Biochemist: The target is a DUF4087 domain-containing protein from Gammaproteobacteria: ALPAYSAQKVERRCGWFENPTPANVTLTDRDGTWEIATQGGYQANGDWPQLKPDQWIRTNRNYGYSCGCMTATADSDINRLDNLTKAVARPLAACRSDPALTEPEHPLASMSSAKSV

The starting nanobody, numbered sequentially along its chain, is: QVKLEESGGGSVQTGGSLRLTCAASGRTYMFPAMGWFRQAPGKEREFVSGIARNRDDTGYADSVKGRFTISRDNAKNTVDLQMNSLKPEDTAIYYCAASGSIRISTDPEDWDYWGQGTQVTVSS

Predicted starting complex, target first:
């Protein structure tokens, strides 16, 4: 008999890496929105992306999103990522120029504020 | 309820070392960011160091770079600050902080949870 092998595969995925609310973290790519963490629940293992100041868009206080890629075990039955490796933040243009992606919408609070560091 | 508890504070001579530990309890999830702030008498609370879910994603105030090292143990839900080559200017109450944001911020107002603080005193 065949061994009970998971259908999960290690994949390289790129898209919008989002932390819009406390401890809720996703990657949204052409195939959909993938869970990385949920407040009070799931948290992916592995090396999450290091963030760069000029590549982060604030949507509310210190929450926001960036463009990124990561290698992960993907469970397409529940749209969840695990075992993150080689996670990198990318220039925002990399996601903005991809017609398969839609940039996250956000409240206008950050747009009404003066830019600061 | 979330509780952050600092330990390891105390008194040392200039040039000495201390290790601070912060333990988070009361929740089952690990905070995306944890860090340390400090406040000396008559001064505002200032950022010392922070660490993200990715343990290589760290930040340090310029005044402590090369002397202090932050680390975290995700299994124990703790964060440590190793403080070497201590100076009298490092004397302060040190506060552990935690945030639901994956981005480390130097602004105290961006941090959601705080410990009670632990005193570090460095004598000449």
């Amino acid at each position: 008999a065949l061994p009970a092998y998971s259908a999960q595969k290690v994949e390289r995925r790129c898209g919008w890496f989002e932390n819009p609310t406390p401890a809720n973290v996703t990657l949204t790519d052409r195939d959909g929105t993938w869970e990385i963490a949920t407040q009070g629940g799931y948290q992916a293992n592995g090396d999450w992306p290091q963030l760069k100041p000029d590549q982060w868009i604030r949507t509310n206080r210190n929450y926001g999103y960036s463009c990124g890629c990561m290698t992960a075990t993907a469970d397409s039955d529940i749209n969840r990522l695990d075992n993150l490796t080689k996670a990198v933040a990318r220039p925002l243009a990399a996601c903005r120029s991809d017609p398969a992606l839609t940039e996250p919408e956000h409240p206008l609070a950050s747009m009404s504020s003066a830019k600061s560091v | 309820q979330v509780k952050l508890e600092e330990s390891g504070g105390g008194s040392v001579q200039t040039g000495g070392s201390l290790r601070l530990t912060c333990a988070a309890s009361g929740r089952t999830y690990m905070f995306p960011a944890m860090g340390w702030f400090r406040q000396a008498p008559g001064k505002e609370r200032e950022f010392v160091s922070g660490i993200a879910r990715n343990r290589d994603d760290t930040g340090y105030a310029d005044s402590v770079k090369g002397r202090f090292t932050i680390s975290r143990d995700n299994a124990k839900n703790t964060v440590d600050l190793q403080m070497n080559s201590l100076k009298p200017e490092d004397t302060a109450i040190y506060y552990c902080a935690a945030s639901g944001s994956i981005r480390i911020s130097t602004d105290p107002e961006d941090w959601d949870y705080w410990g009670q603080g632990t005193q570090v005193t460095v004598s000449s």

How does it sit?

Structural biologist: CDR1 lies against the target's Ala23, Gln39 and Gln43, and CDR2 against its Trp48 and Gln50. In CDR3, Ile102 nestles among the target's Phe17, Trp48, Leu51 and Trp56, while other residues meet its Arg61, Asn62 and Tyr63. These structures, and every verdict on binding, are computed rather than measured.

Biochemist: Taking that design as the baseline, how does aspartate 107 to lysine, in CDR3, affect the favourability of binding?

Structural biologist: It is predicted to be essentially unaffected. Asp107 has no lasting partner, and lysine brings a like charge near the target's Arg58 at no evident cost.

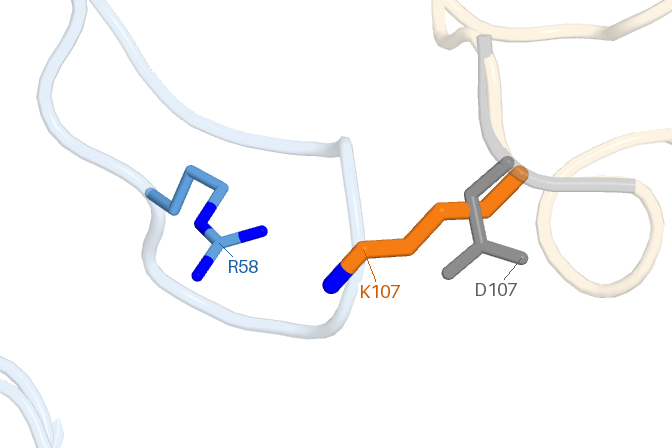
Aspartate 107 to lysine near the target's Arg58, with the old side chain gray, the new one orange and target residues blue. Throughout, dashed lines are the polar contacts of just the one model drawn; the discussion ignores those that don't recur across predictions.

Biochemist: Does serine 101 to lysine, also in CDR3, improve or spoil binding?

Structural biologist: It is expected to spoil it badly. Ser101 hydrogen-bonds to the target's Asn62 and rests against Tyr63. Lysine yields no reliable bound structure, perhaps for lack of room.

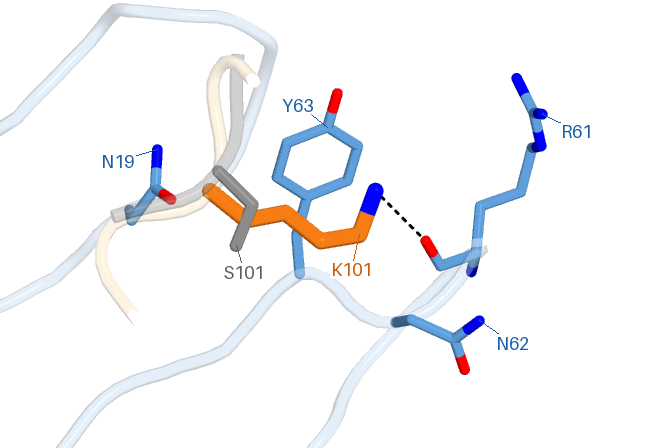
Serine 101 to lysine, with the target's Asn19, Arg61, Asn62 and Tyr63.

Biochemist: How does asparagine 54 to tryptophan, in CDR2, alter the interaction?

Structural biologist: The modelled interaction is diminished. Tryptophan lies against the target's Asp47 and Trp48 but gives up asparagine's hydrogen bond to the Trp48 backbone, apparently a poor exchange.

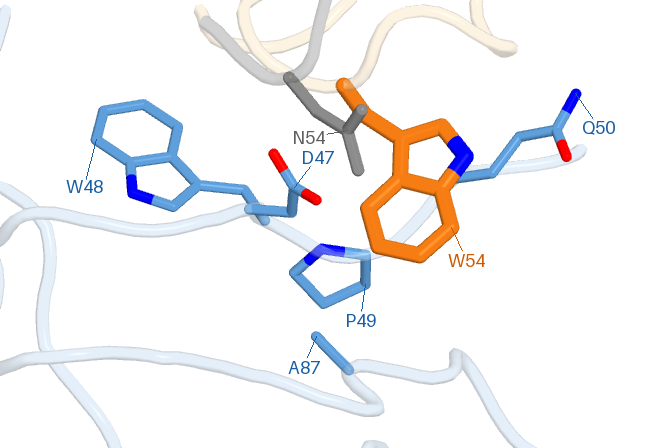
Asparagine 54 to tryptophan, with the target's Asp47, Trp48 and Gln50.

Biochemist: With tyrosine 29 to lysine, in CDR1, is binding more or less avid?

Structural biologist: About equally avid, by prediction. The ring covers the target's Ala23, Gln39 and Gly40, whereas lysine only grazes Gln43, so that packing seems dispensable.

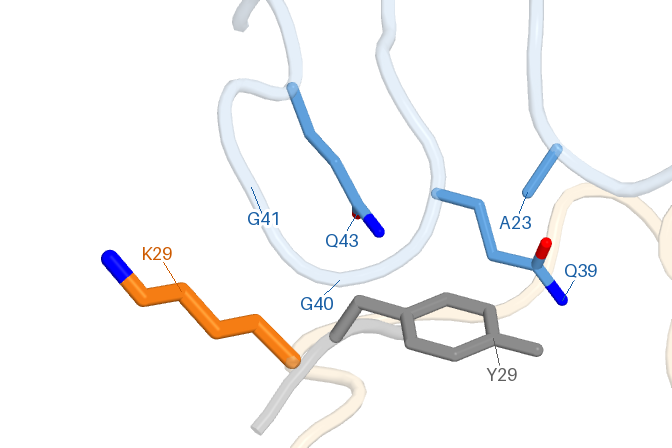
Tyrosine 29 to lysine, with the target's Ala23, Gln39, Gly40 and Gln43.

Biochemist: Is aspartate 112 to glutamate, in CDR3, better, worse or the same?

Structural biologist: Better in predicted binding, and it becomes the baseline. The salt bridge to the target's Arg61 goes, but glutamate keeps the hydrogen bond to Tyr63 and also leans on that residue. Its extra methylene may allow a closer fit.

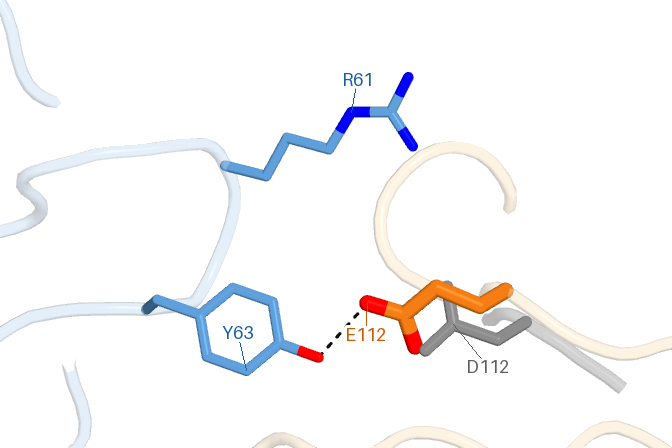
Aspartate 112 to glutamate, with the target's Arg61 and Tyr63.

Biochemist: The next step combines asparagine 54 to lysine, serine 105 to arginine and aspartate 110 to tryptophan. What happens to favourability?

Structural biologist: The computed favourability drops sharply, and no dependable complex emerges. Asn54 had bonded to the target's Trp48 backbone; in CDR3, Ser105 had brushed its Asn62 and Asp110 had paired with its Arg58. No single substitution can be blamed.

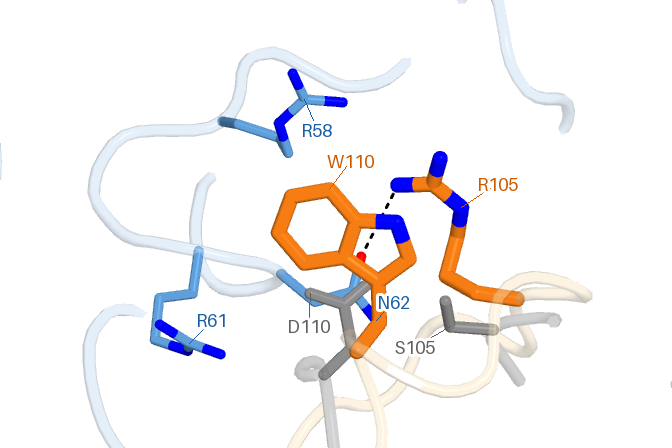
Aspartate 110 to tryptophan and serine 105 to arginine, with the target's Arg58, Arg61 and Asn62.

Biochemist: Do aspartate 56 to phenylalanine, glycine 100 to leucine and serine 105 to asparagine together help or harm?

Structural biologist: They are predicted to harm binding greatly. In CDR2, position 56 still only skims the target's Gln50. In CDR3, Leu100 adds contact with the target's Pro22 and Ala23, and Asn105 hydrogen-bonds to its Asn62. The binder's Pro32 leaves Ala23, but the contacts hardly explain so large a loss.

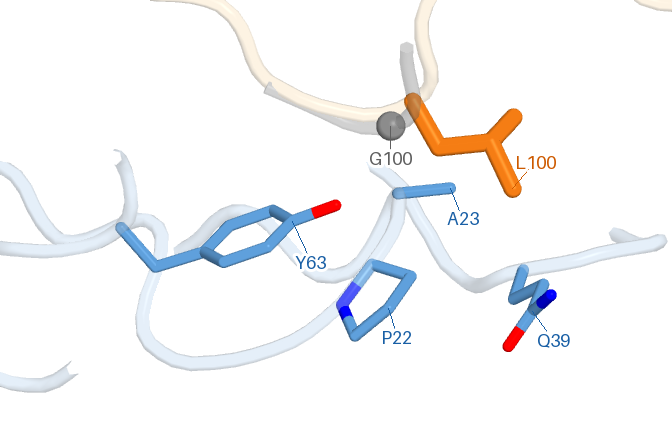
Glycine 100 to leucine, with the target's Pro22, Ala23, Gln39 and Tyr63.

Biochemist: How do methionine 30 to leucine, proline 32 to phenylalanine and serine 101 to alanine alter the interaction?

Structural biologist: It is enhanced in the model, and all three enter the baseline. In CDR1, Leu30 meets the target's Gln39, where methionine grazed Gln43. Pro32 reached only the target's Ala23, while phenylalanine also reaches Val25, Ala37, Gln43 and Trp48. Ala101 sheds serine's bonds to the target's Asn62 but stays against it and Tyr63. Covering a largely hydrophobic patch plausibly helps, though the credit cannot be divided.

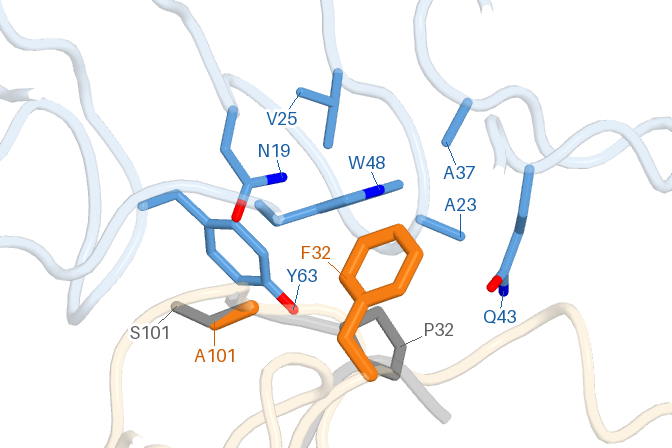
Serine 101 to alanine and proline 32 to phenylalanine, with the target's Ala23, Val25, Ala37, Trp48 and Tyr63.

Biochemist: Does glycine 100 to serine bind more or less avidly?

Structural biologist: The expected strength is much the same. The backbone hydrogen bond to the target's Ala23 survives. New contact with Pro22 and Ala23 may be offset by CDR1 slipping off the target's Gln39.

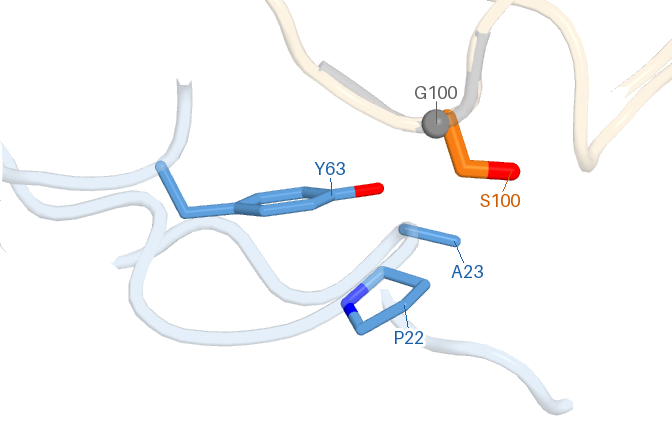
Glycine 100 to serine, with the target's Pro22, Ala23 and Tyr63.

Biochemist: Is alanine 101 to lysine better or worse than the baseline?

Structural biologist: Far worse, by prediction. Alanine tucks against the target's Asn62 and Tyr63, and lysine again gives no trustworthy complex, suggesting that a long, charged side chain does not fit.

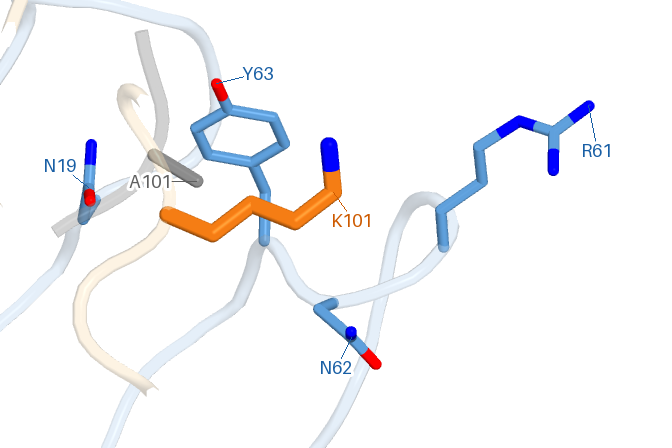
Alanine 101 to lysine, with the target's Asn19, Arg61, Asn62 and Tyr63.

Biochemist: How does serine 105 to leucine affect favourability?

Structural biologist: It falls steeply in the calculation. Both residues touch the target's Asn62, but the backbone bonds from Ala101 to the target's Tyr63 and from Arg103 to its Asn62 vanish, although Asp110 gains one to Asn62. Bulk here may displace CDR3, which would fit both earlier combinations that enlarged this residue.

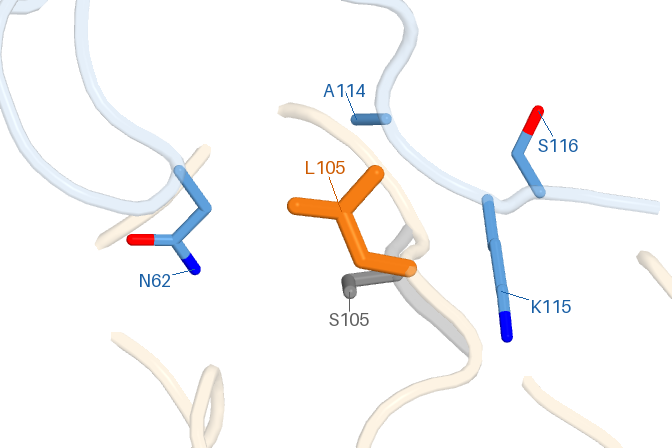
Serine 105 to leucine, with the target's Asn62, Ala114, Lys115 and Ser116.

Biochemist: Does leucine 30 to isoleucine improve or spoil binding?

Structural biologist: It is predicted to spoil it. Leucine sits against the target's Gln39, while isoleucine scarcely reaches Ala23 and Gln43. Branching nearer the backbone probably gives the wrong shape.

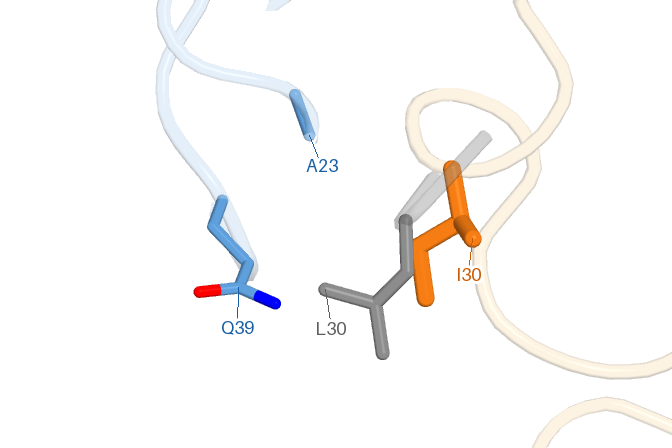
Leucine 30 to isoleucine, with the target's Ala23 and Gln39.

Biochemist: What does aspartate 57 to histidine, in CDR2, do to the interaction?

Structural biologist: It leaves the modelled strength about unaltered. Either residue rests on the target's Gln50. Elsewhere, gains and losses seem to cancel: Asp110 pairs with the target's Arg58, for instance, while Asn54 releases its Trp48.

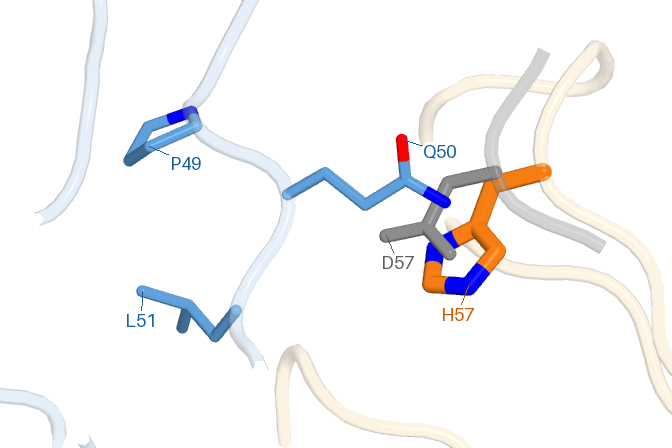
Aspartate 57 to histidine, with the target's Pro49, Gln50 and Leu51.

Biochemist: Is isoleucine 102 to glutamine more or less avid?

Structural biologist: Much less avid, as computed. Glutamine keeps the backbone bond to the target's Asn19 and touches Phe17, Val25 and Trp48, but loses Leu51 and Trp56. Burying a polar amide in this greasy pocket is likely costly.

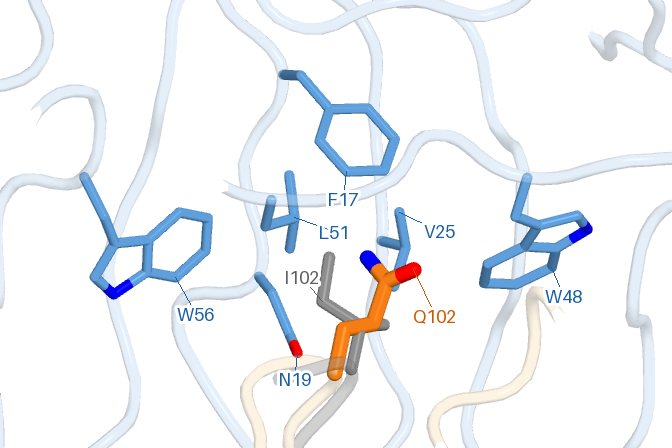
Isoleucine 102 to glutamine, with the target's Phe17, Val25, Trp48, Leu51 and Trp56.

Biochemist: How do tyrosine 29 to serine, aspartate 57 to serine and alanine 101 to histidine compare with the baseline?

Structural biologist: Predicted binding is far worse. Ser29 loses the ring's contact with the target's Gln39 and Gly41, and Ser57 stays on its Gln50. His101 hydrogen-bonds to the target's Asn62, while Phe32 withdraws from its Ala37 and Gln43. Crowding at 101 would echo lysine, but this step cannot isolate it.

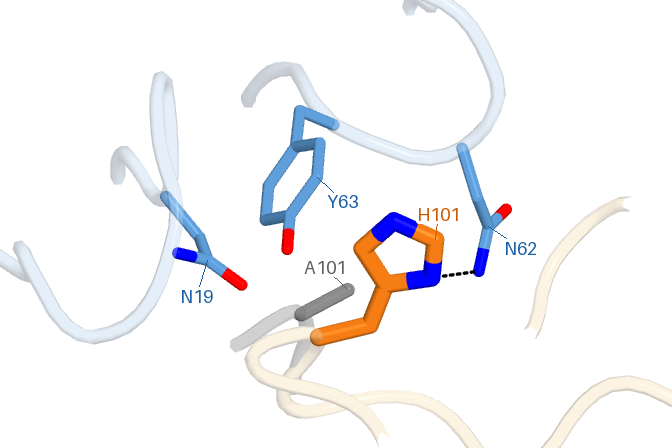
Alanine 101 to histidine, with the target's Asn19, Asn62 and Tyr63.

Biochemist: How does arginine 103 to proline, in CDR3, affect favourability?

Structural biologist: The prediction goes up, making this the baseline. Proline keeps arginine's contacts with the target's Leu51 and Trp56 and the backbone bond to Asn62, and now presses against Asn62 too. Ile102 trades the target's Trp56 for Val25. The ring may stiffen the loop in its bound shape.

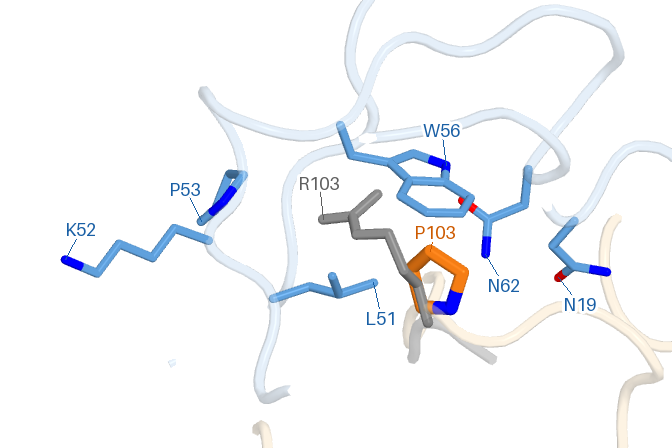
Arginine 103 to proline, with the target's Leu51, Trp56 and Asn62.

Biochemist: Does glycine 100 to alanine help or harm?

Structural biologist: Neither, according to the model. Alanine keeps the backbone bond to the target's Ala23 and touches Pro22 and Ala23, but loses glycine's bond to Asn19, seemingly an even trade.

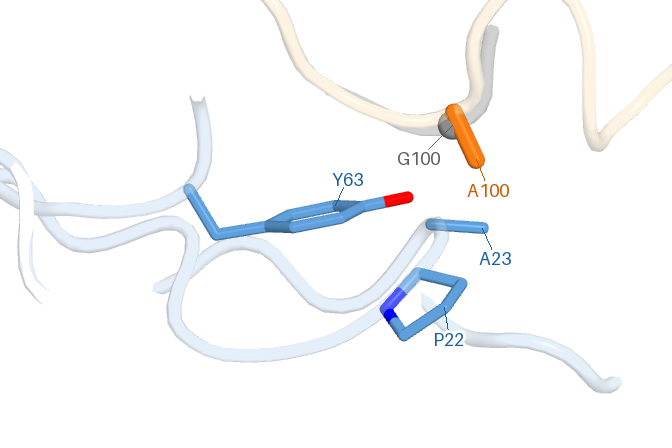
Glycine 100 to alanine, with the target's Pro22, Ala23 and Tyr63.

Biochemist: Which design is best overall?

Structural biologist: The one carrying Leu30, Phe32, Ala101, Pro103 and Glu112. It is predicted to bind far better than the start, with a confidently modelled interface: QVKLEESGGGSVQTGGSLRLTCAASGRTYLFFAMGWFRQAPGKEREFVSGIARNRDDTGYADSVKGRFTISRDNAKNTVDLQMNSLKPEDTAIYYCAASGAIPISTDPEDWEYWGQGTQVTVSS

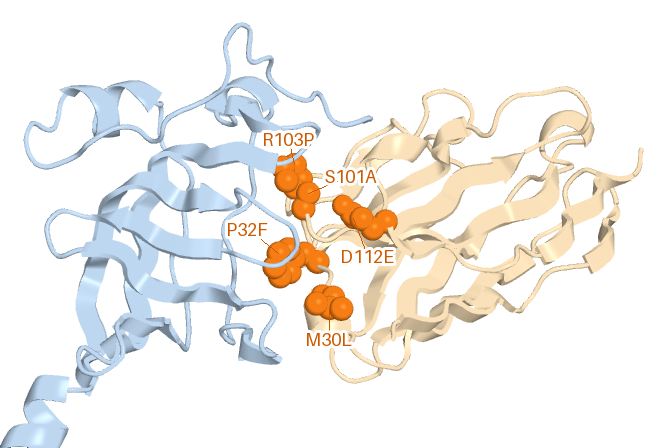
The final complex, with the target pale blue, the binder pale orange and side chains that differ from the start as orange spheres.

Biochemist: So what does this target want from a binder?

Structural biologist: The predictions favor a hydrophobic centre: Ile102 against the target's Phe17, Trp48 and Leu51, with Pro103 alongside. They favor small residues at 101 and 105 by the target's Asn62, glutamate at 112 for its Tyr63, and Asn54 bonding to its Trp48 backbone. In CDR1 they prefer leucine to isoleucine at 30, and accommodate Phe32 over the target's Val25 and Ala37, though Phe32 is never assessed alone. Positions 29, 57 and 107 tolerate the single substitutions tried, and 100 accepts serine or alanine. They disfavor a polar residue at 102, tryptophan at 54, and bulk at 101 or 105.